Interviewer: The target is glutaredoxin: MTDVEIYVKSFCPYCVRARRLLEEKRVSFVEYPVDADPAKRQEMIQRAKGRTTVPQIFIGGHHVGGCDDLHALERAGELDALLAA

The starting nanobody, numbered sequentially along its chain, is: QVQLVESGGGLVQPGGSLRLSCVASGFTFSSRIYTESGWFRQAPGKEREGLSRIDSSSRSYTSYSDSVKGRFTISRDNAKNTVYLQMNSLKPEDTAVYYCARLELDVLTDEYSFYWGQGTQVTVSS

Predicted starting complex, target first:
């Protein structure tokens, strides 16, 4: 089972889009609310090598990027393999 | 376009309760439109702070900031197009202008809009 983590905030359209794609894949994922938890915000920035925007998505510890990056993997037919690895 | 009108603010003593209402109008219900509604507040000299949200899913997923969790409850009544914030155990630090907000996302086009109310004053003081 591949661990999926997503850093999010409330009222974030890109976070909603990313969540919906992950839900369509029927994978379990953990959401970290960076607007409710300042420690998670700092963790996100560190893991994402300085990126400060949400969402930030990690699959099996690998930094996929944001919403556009996740959808690019899906368009390329690569997302299912990452989720299954 | 969507308009949001808050009501229910006022002066209350510490330990008291208030219920805020946010009436939405000018929108069309659609399963194609995902919505998220919530409450923010802004005290003088401070940044606007998010307090709570509720979405349009059948489960009505909610979340709360740590500063209000356990004291404030968000809910909605879709028949009245209204979102509520029940505020209990009020403290002087809850004094602020309270705003409701709404995000609408078209799930087919990915277009989105944010709407804000004009705000309602809440003052907690003895």
């Amino acid at each position: 089972m591949t661990d999926v983590e997503i850093y999010v905030k409330s009222f974030c359209p890109y976070c909603v889009r990313a969540r919906r794609l992950l839900e369509e894949k029927r994978v379990s994922f953990v959401e970290y609310p960076v607007d409710a938890d300042p420690a998670k915000r700092q963790e996100m920035i560190q893991r994402a090598k300085g990126r400060t925007t949400v969402p930030q998505i990690f699959i099996g510890g690998h930094h996929v990027g944001g919403c556009d990056d996740l959808h690019a993997l899906e368009r390329a037919g690569e997302l299912d393999a990452l989720l299954a690895a | 376009q969507v308009q949001l009108v808050e009501s229910g603010g006022g002066l209350v003593q510490p330990g008291g309760s208030l219920r805020l209402s946010c009436v939405a109008s000018g929108f069309t219900f659609s399963s194609r439109i995902y919505t998220e509604s919530g409450w923010f507040r802004q005290a003088p000299g401070k940044e606007r702070e998010g307090l709570s949200r509720i979405d349009s899913s059948s489960r009505s997923y909610t979340s709360y900031s740590d500063s209000v969790k356990g004291r404030f409850t968000i809910s909605r009544d879709n028949a009245k197009n209204t979102v509520y914030l029940q505020m209990n155990s009020l403290k002087p630090e809850d004094t602020a202008v309270y705003y409701c907000a709404r995000l609408e996302l078209d799930v087919l086009t990915d277009e989105y809009s944010f709407y804000w109310g004009q705000g309602t004053q809440v003052t907690v003081s003895s």

Designer: Every structure and every effect of a mutation here is computed, not measured.

Interviewer: The binder's Tyr112, in CDR3, rests against the target's Pro13. Would swapping the starting design for the Y112G variant improve binding?

Designer: No, it's a predicted setback, so the starting design stays. The variant has no reliable pose to inspect. Glycine removes the side chain and loosens the backbone, so it probably leaves Pro13 less covered and the loop less settled.

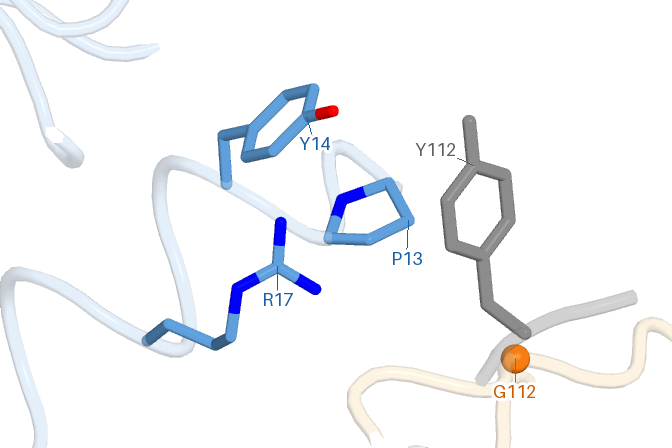
Y112G is shown near target Pro13, Tyr14 and Arg17, with the old side chain gray, the new residue orange and the target's residues blue. In every panel, a dashed line is a polar contact in that particular model; only those that persist from model to model count as bonds in the text.

Interviewer: Glu36, in CDR1, touches the target's Phe11 and hydrogen-bonds to its backbone. Judge E36I together with Y112L, at the Pro13 contact: does binding drop?

Designer: Yes, predicted binding drops sharply, and neither mutation is kept. The binder can't be placed with confidence. Isoleucine's side chain cannot make that hydrogen bond, and leucine lacks tyrosine's flat ring, so either could be responsible.

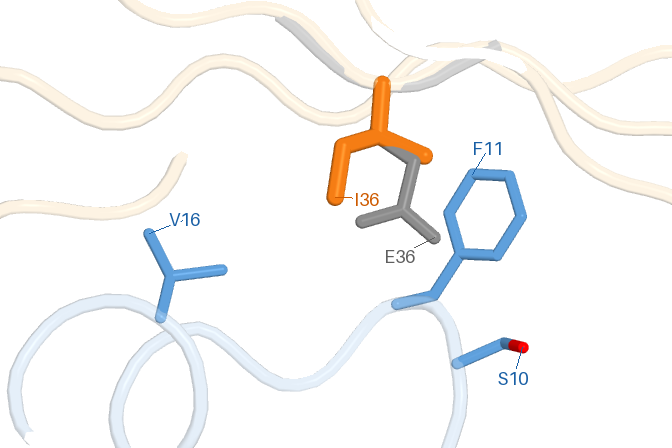
E36I is laid onto the earlier design's pose, beside target Ser10, Phe11 and Val16.

Interviewer: Asp110, in CDR3, lies against the target's helical Arg17 and forms a salt bridge with it. What does D110W do to the strength of the complex?

Designer: It strengthens the modelled complex, making this the best design so far. Trp110 gives up the salt bridge but contacts both Arg17 and Arg20 on the target, and the binder's Leu105 now reaches Pro13. Arginine has a long chain and a flat charged end, both good partners for an aromatic ring, so the broader contact plausibly outweighs the lost charge pair.

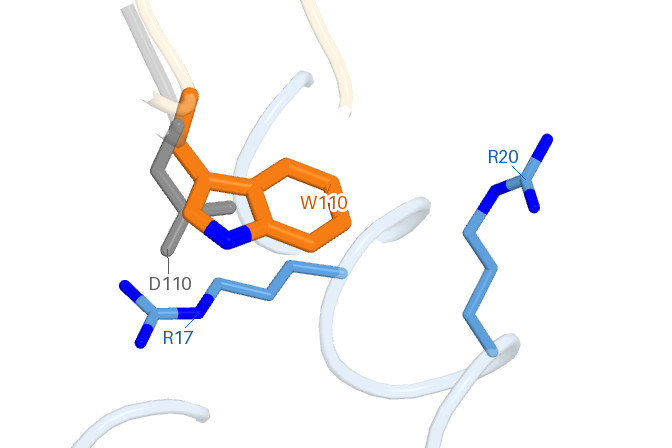
D110W is shown with target Arg17 and Arg20.

Interviewer: E36R reverses the charge beside the target's Phe11 backbone, while W110D takes the ring off Arg17 and Arg20. Does the pair improve binding?

Designer: No, predicted binding is far worse, with no dependable pose, so Glu36 and Trp110 stay. Undoing the tryptophan presumably costs something. Arginine also can't accept a hydrogen bond as glutamate does, which may add to the loss.

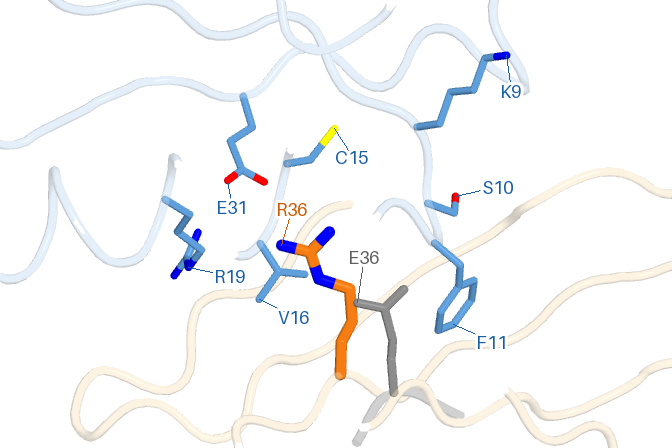
E36R is shown among target residues including Ser10, Phe11, Val16 and Arg19.

Interviewer: Gly38, in CDR1, only grazes the target's Phe11. What's the verdict on G38D?

Designer: Unfavourable, with much weaker binding predicted, so glycine stays. No trustworthy pose emerges. My inference is that there's little room beside Phe11, and aspartate pushes both bulk and charge toward a nonpolar ring.

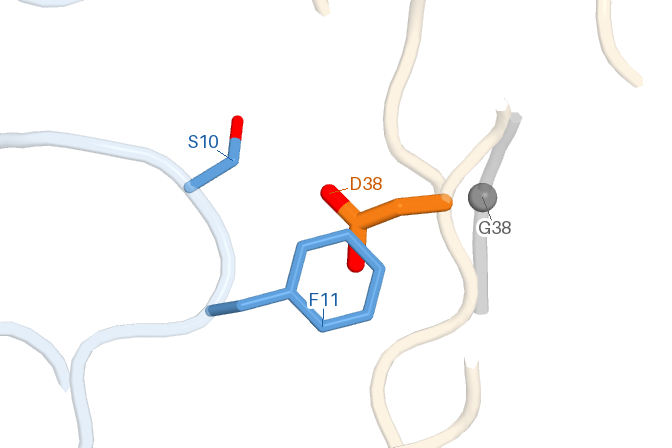
G38D is laid onto the earlier design's pose, near target Ser10 and Phe11.

Interviewer: The binder's Trp110 covers the two target arginines, and its Tyr112 meets Pro13. Would W110D with Y112V hurt how it sticks?

Designer: Yes, it's predicted to hurt badly, and both are dropped. The placement is too uncertain to read contacts from. CDR3 loses two aromatic side chains at once, probably leaving much less surface against the helix, though I can't separate valine's share.

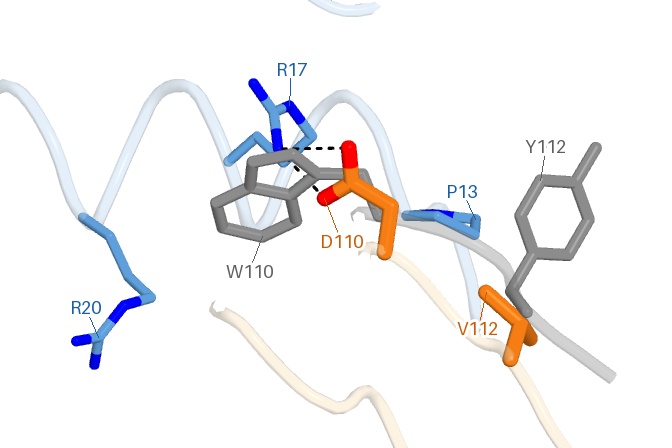
W110D and Y112V are shown with target Pro13, Arg17 and Arg20.

Interviewer: Tyr34, in CDR1, leans on the target's Val16. Would we gain by trading the best design so far for one with Y34R plus W110D at the arginine contact?

Designer: No, that's a large predicted setback, without a convincing pose, so we don't trade. Besides losing the tryptophan, this design puts a positive charge near a helix already rich in arginine. Repulsion is possible, but the pair doesn't establish it.

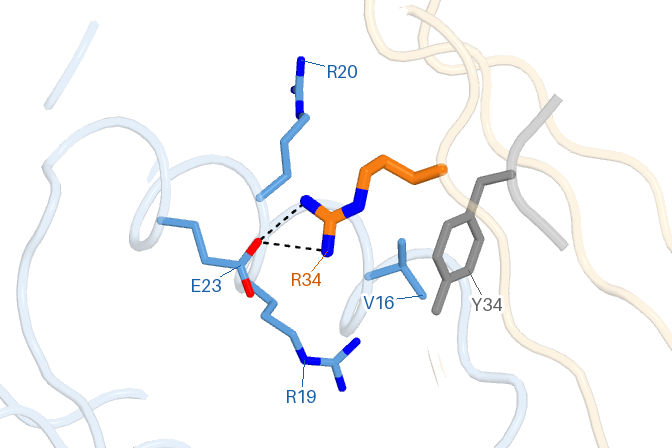
Y34R is shown with target Val16, Arg19, Arg20 and Glu23.

Interviewer: Arg53, in CDR2, touches the target's Ser10 and Phe11, and Phe114, in CDR3, sits against Phe11 and Pro13. Judge R53S with F114Y: does binding drop?

Designer: No, it climbs in the prediction, and both join Trp110 in the best design so far. Ser53 hydrogen-bonds to Ser10 and still touches Phe11. Tyr114 keeps the ring's contacts and adds a hydrogen bond to the Phe11 backbone. Each new hydroxyl seems to satisfy a polar group on this target loop without sacrificing packing, but neither mutation can take the credit alone.

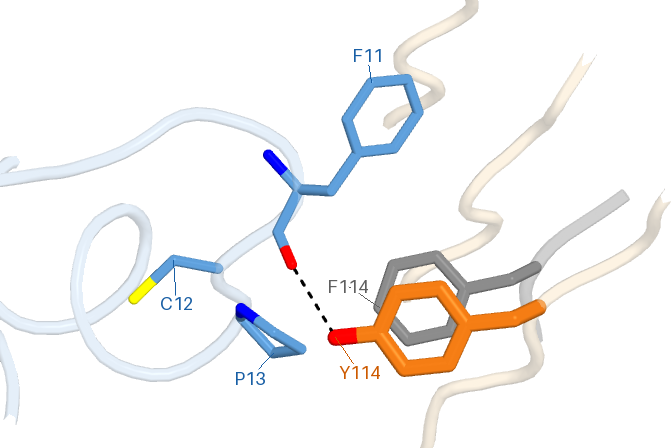
F114Y is shown with target Phe11, Cys12 and Pro13.

Interviewer: In CDR1, Tyr34 contacts the target's Val16, and Ser37 just brushes Phe11. Does Y34F with S37H improve binding?

Designer: No, it makes computed binding worse, and neither is kept. Phe34 still meets Val16 and His37 hardly reaches Phe11, while the binder's Ser53 loses its Phe11 contact. The missing hydroxyl might matter, or the bulkier histidine might shift its neighbours.

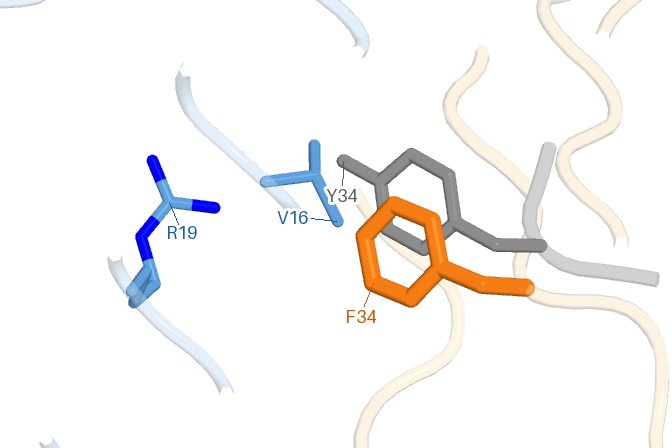
Y34F is shown with target Val16 and Arg19.

Interviewer: Val107, in CDR3, rests on the target's Arg20, and Trp110 spans Arg17 and Arg20. What do V107D and W110D together do to the complex?

Designer: They weaken it greatly in the prediction and are set aside. Asp107 forms a salt bridge with Arg20, and Asp110 with Arg17. The binder's Tyr34 and Tyr61 also pick up target Arg20 and Arg19, respectively, but Leu105 and Tyr114 both come off Pro13. Exposed salt bridges compete with water, and these apparently don't repay the lost packing.

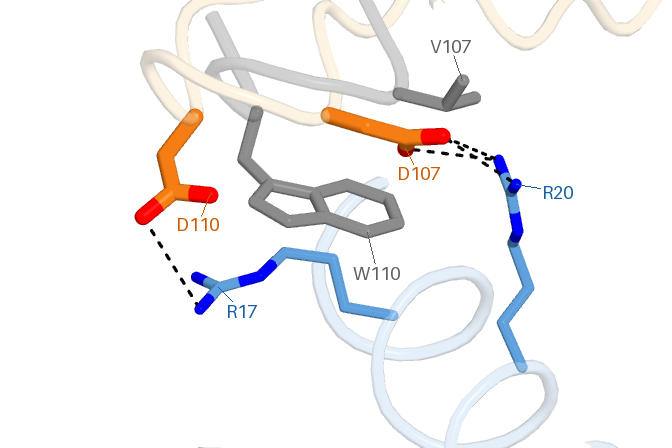
V107D and W110D are shown with target Arg17 and Arg20.

Interviewer: Back to the binder's Tyr112, which lies on the target's Pro13. Your verdict on Y112D alone?

Designer: Unfavourable, with weaker binding expected, so tyrosine stays. Asp112 still touches Pro13, but a small charged group is probably a poor substitute for an aromatic face against proline's ring. That reading also fits the loss with glycine.

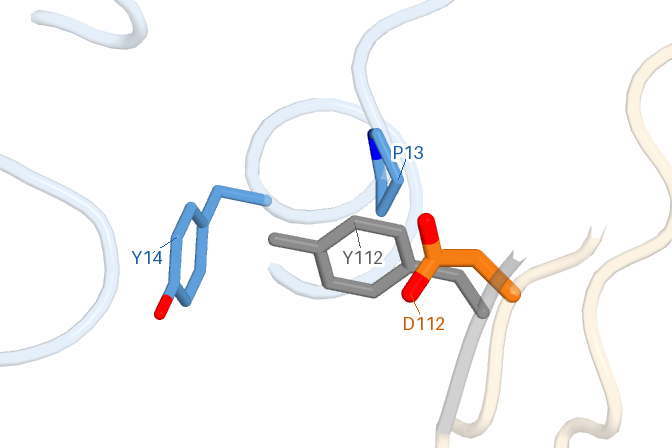
Y112D is shown with target Pro13 and Tyr14.

Interviewer: Would Y34D, replacing the binder's ring against the target's Val16, hurt how it sticks?

Designer: Yes, it's predicted to hurt a great deal, and Tyr34 is retained. Asp34 trades Val16 for a salt bridge with Arg20, and Trp110 loses its hold on that arginine. Elsewhere, binder Asp55 pairs with target Arg19, and binder Arg59 hydrogen-bonds to the backbone of target Val27. The interface seems to shift toward polar contacts that are worth less than the packing they replace.

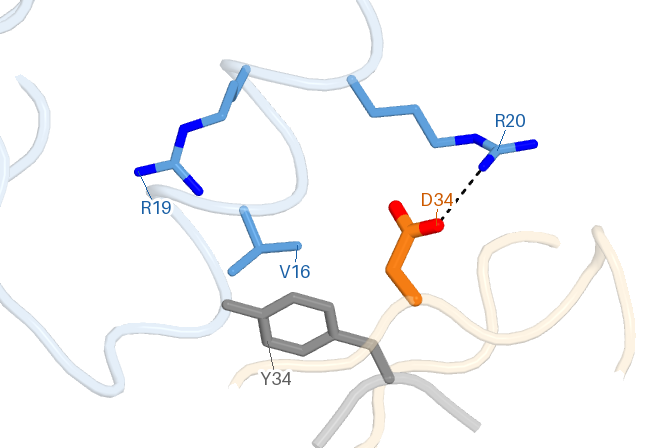
Y34D is shown with target Val16, Arg19 and Arg20.

Interviewer: Ser60, in CDR2, has no consistent contact with the target, while Val107 touches its Arg20. Would a design with S60G and V107E improve on the best design so far?

Designer: Yes, it's a predicted improvement, and both are carried forward. Glu107 keeps the packing against Arg20 and adds a salt bridge. Glutamate is longer than aspartate, which may let it do both where Asp107 only paired charges, though that design also lacked Trp110. Gly60 finds no lasting partner, but it could affect the loop's shape, so the gain belongs to the pair.

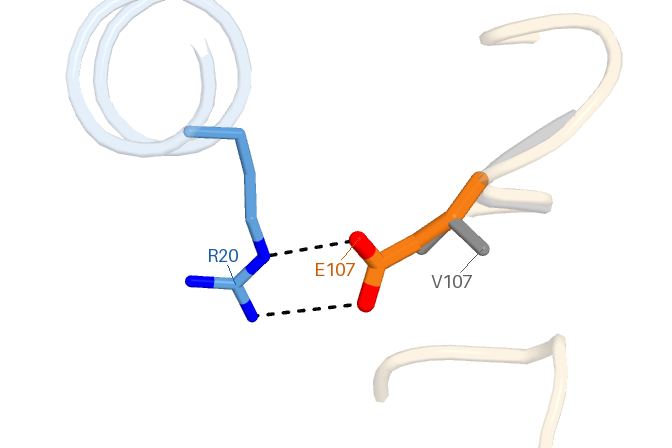
V107E is shown with target Arg20.

Interviewer: The binder's Ser37 skims the target's Phe11, and its Tyr112 covers Pro13. Judge S37D with Y112K: does binding drop?

Designer: Yes, it drops steeply in the prediction, so neither stays. Asp37 remains marginal and Lys112 still meets Pro13. The binder's Asp55 gains a salt bridge with Arg19, while Ser53 slips off Phe11. Losing the ring at 112 is a likely contributor, given the earlier designs, but Asp37 may share the blame.

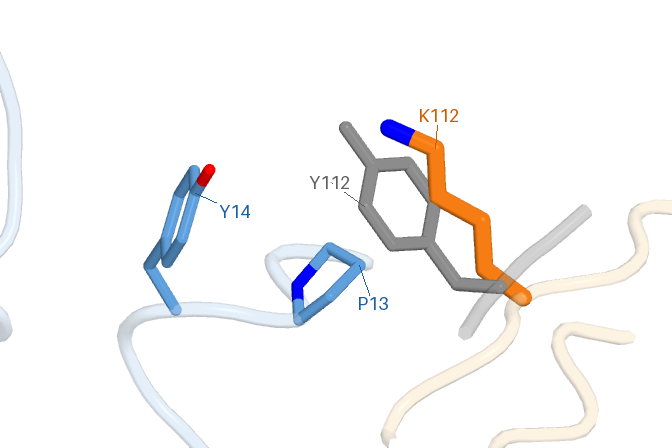
Y112K is shown with target Pro13 and Tyr14.

Interviewer: What does S37E alone, at that same glancing contact with the target's Phe11, do to the strength of the complex?

Designer: Nothing notable is predicted, and the best design so far keeps Ser37. Glu37 scarcely touches Phe11 either, so its side chain probably contributes little to the interface. Negative charge as such appears tolerable here.

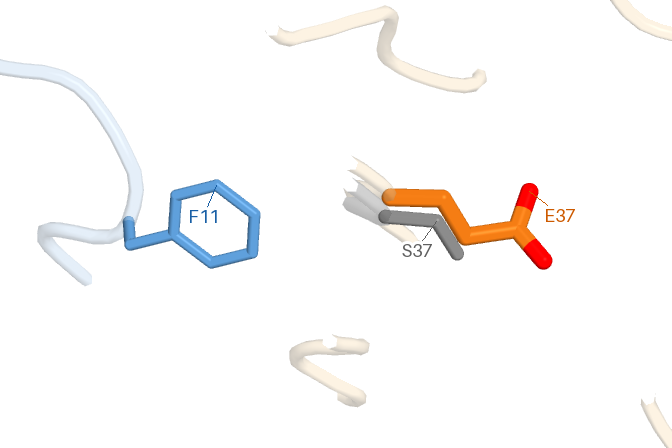
S37E is shown with target Phe11.

Interviewer: The binder's Ser53 hydrogen-bonds to target Ser10 and touches Phe11, and Trp110 lies across Arg17 and Arg20. Does reverting both, with S53R and W110D, improve binding?

Designer: No, modelled binding is far worse, and both reversions are discarded. Arg53 touches Ser10 and pairs with target Glu31, but sits near the positive Arg19. Asp110 regains its Arg17 salt bridge, Glu36 gains one with Arg19, and Tyr34 reaches Arg20. Meanwhile, binder Asp66 approaches the like-charged target Asp37, binder Glu36 and Ser63 lose contacts with Ser10, and Leu105 leaves Pro13. Repulsion and lost fit plausibly outweigh the new charge pairs.

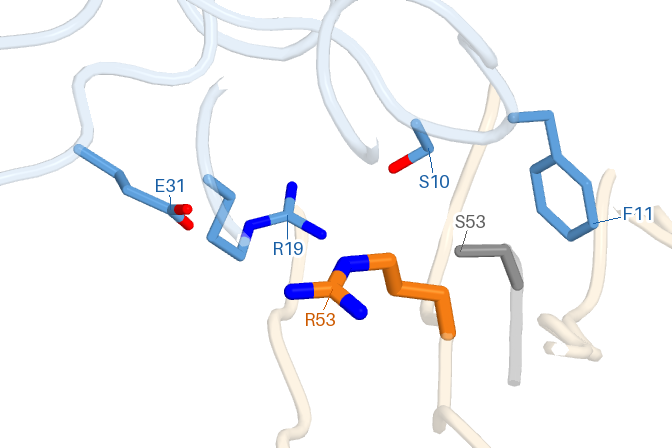
S53R is shown with target Ser10, Phe11, Arg19 and Glu31.

Interviewer: Y34W changes the binder's ring on target Val16, and W110Y changes the one on Arg17 and Arg20. What's the verdict on the two together?

Designer: Unfavourable, with far weaker predicted binding, so the existing rings stay. Both new rings keep the same partners, and the only listed loss is Leu105's contact with Pro13. The contacts don't explain so large a drop, though ring size and shape may matter at either site.

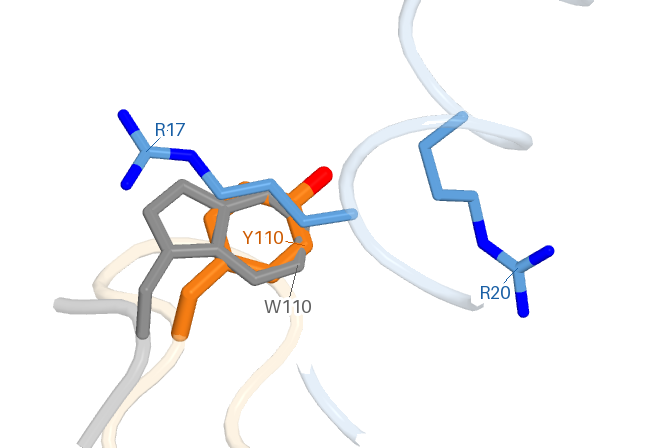
W110Y is shown with target Arg17 and Arg20.

Interviewer: The binder's Glu36 touches target Ser10 and Phe11 and bonds to the Phe11 backbone. Leu103, in CDR3, nestles against Phe11 and Pro13. Would E36H with L103Y hurt binding?

Designer: Yes, it's expected to hurt severely, and neither is adopted. There's no reliable pose. Histidine may fail to reproduce glutamate's hydrogen bond, and tyrosine may crowd a space that leucine fills, but I can't tell the effects apart.

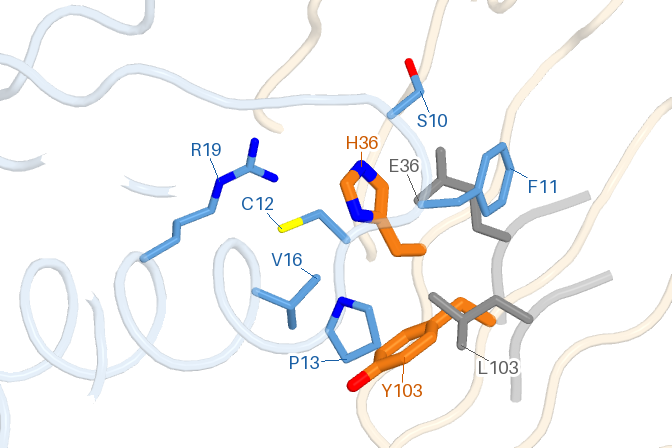
E36H and L103Y are shown with target residues including Ser10, Phe11, Pro13 and Val16.

Interviewer: Which design comes out best overall?

Designer: The one carrying R53S, S60G, V107E, D110W and F114Y. It's predicted to bind far better than the start, with a confidently modelled interface. Its sequence is: QVQLVESGGGLVQPGGSLRLSCVASGFTFSSRIYTESGWFRQAPGKEREGLSSIDSSSRGYTSYSDSVKGRFTISRDNAKNTVYLQMNSLKPEDTAVYYCARLELDELTWEYSYYWGQGTQVTVSS

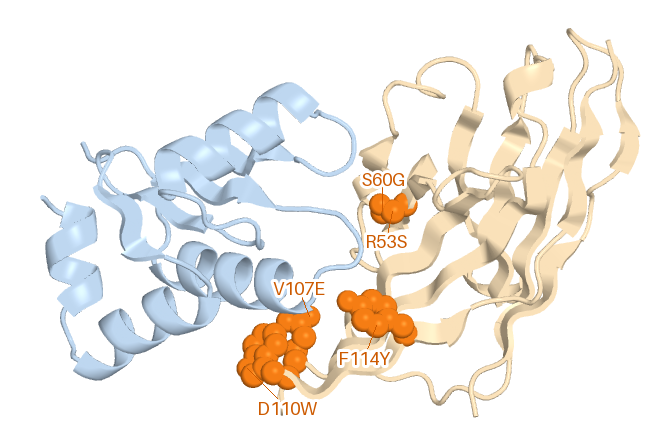
The whole final complex is shown with the target pale blue, the binder pale orange and the side chains that differ from the start as orange spheres.

Interviewer: So what does this target want from a binder?

Designer: The predictions favour close packing around the target's Phe11 and Pro13, edged with hydrogen bonds. The binder's Phe40, Ala101, Leu103 and Tyr114 surround Phe11, while Glu36 and Tyr114 bond to its backbone and the small Ser53 and Ser63 bond to target Ser10. Ser53 and Tyr114 earn their place as a pair. Pro13 is covered by Leu103, Leu105, Tyr114 and Tyr112, where tyrosine beats both glycine and aspartate.

Further along the target's helix, they favour tyrosine at binder position 34 against Val16 and tryptophan at 110 across Arg17 and Arg20. Glutamate at 107, which arrives together with Gly60, offers Arg20 both packing and an opposite charge.

They argue against aspartate in place of the binder's Gly38 or Tyr34. Every design replacing Glu36 or Trp110 also fares much worse, although each carries a second mutation. Above all, avoid trading aromatic packing for salt bridges just because the target displays arginines. The predictions favour a charge pair here when the packing around it survives.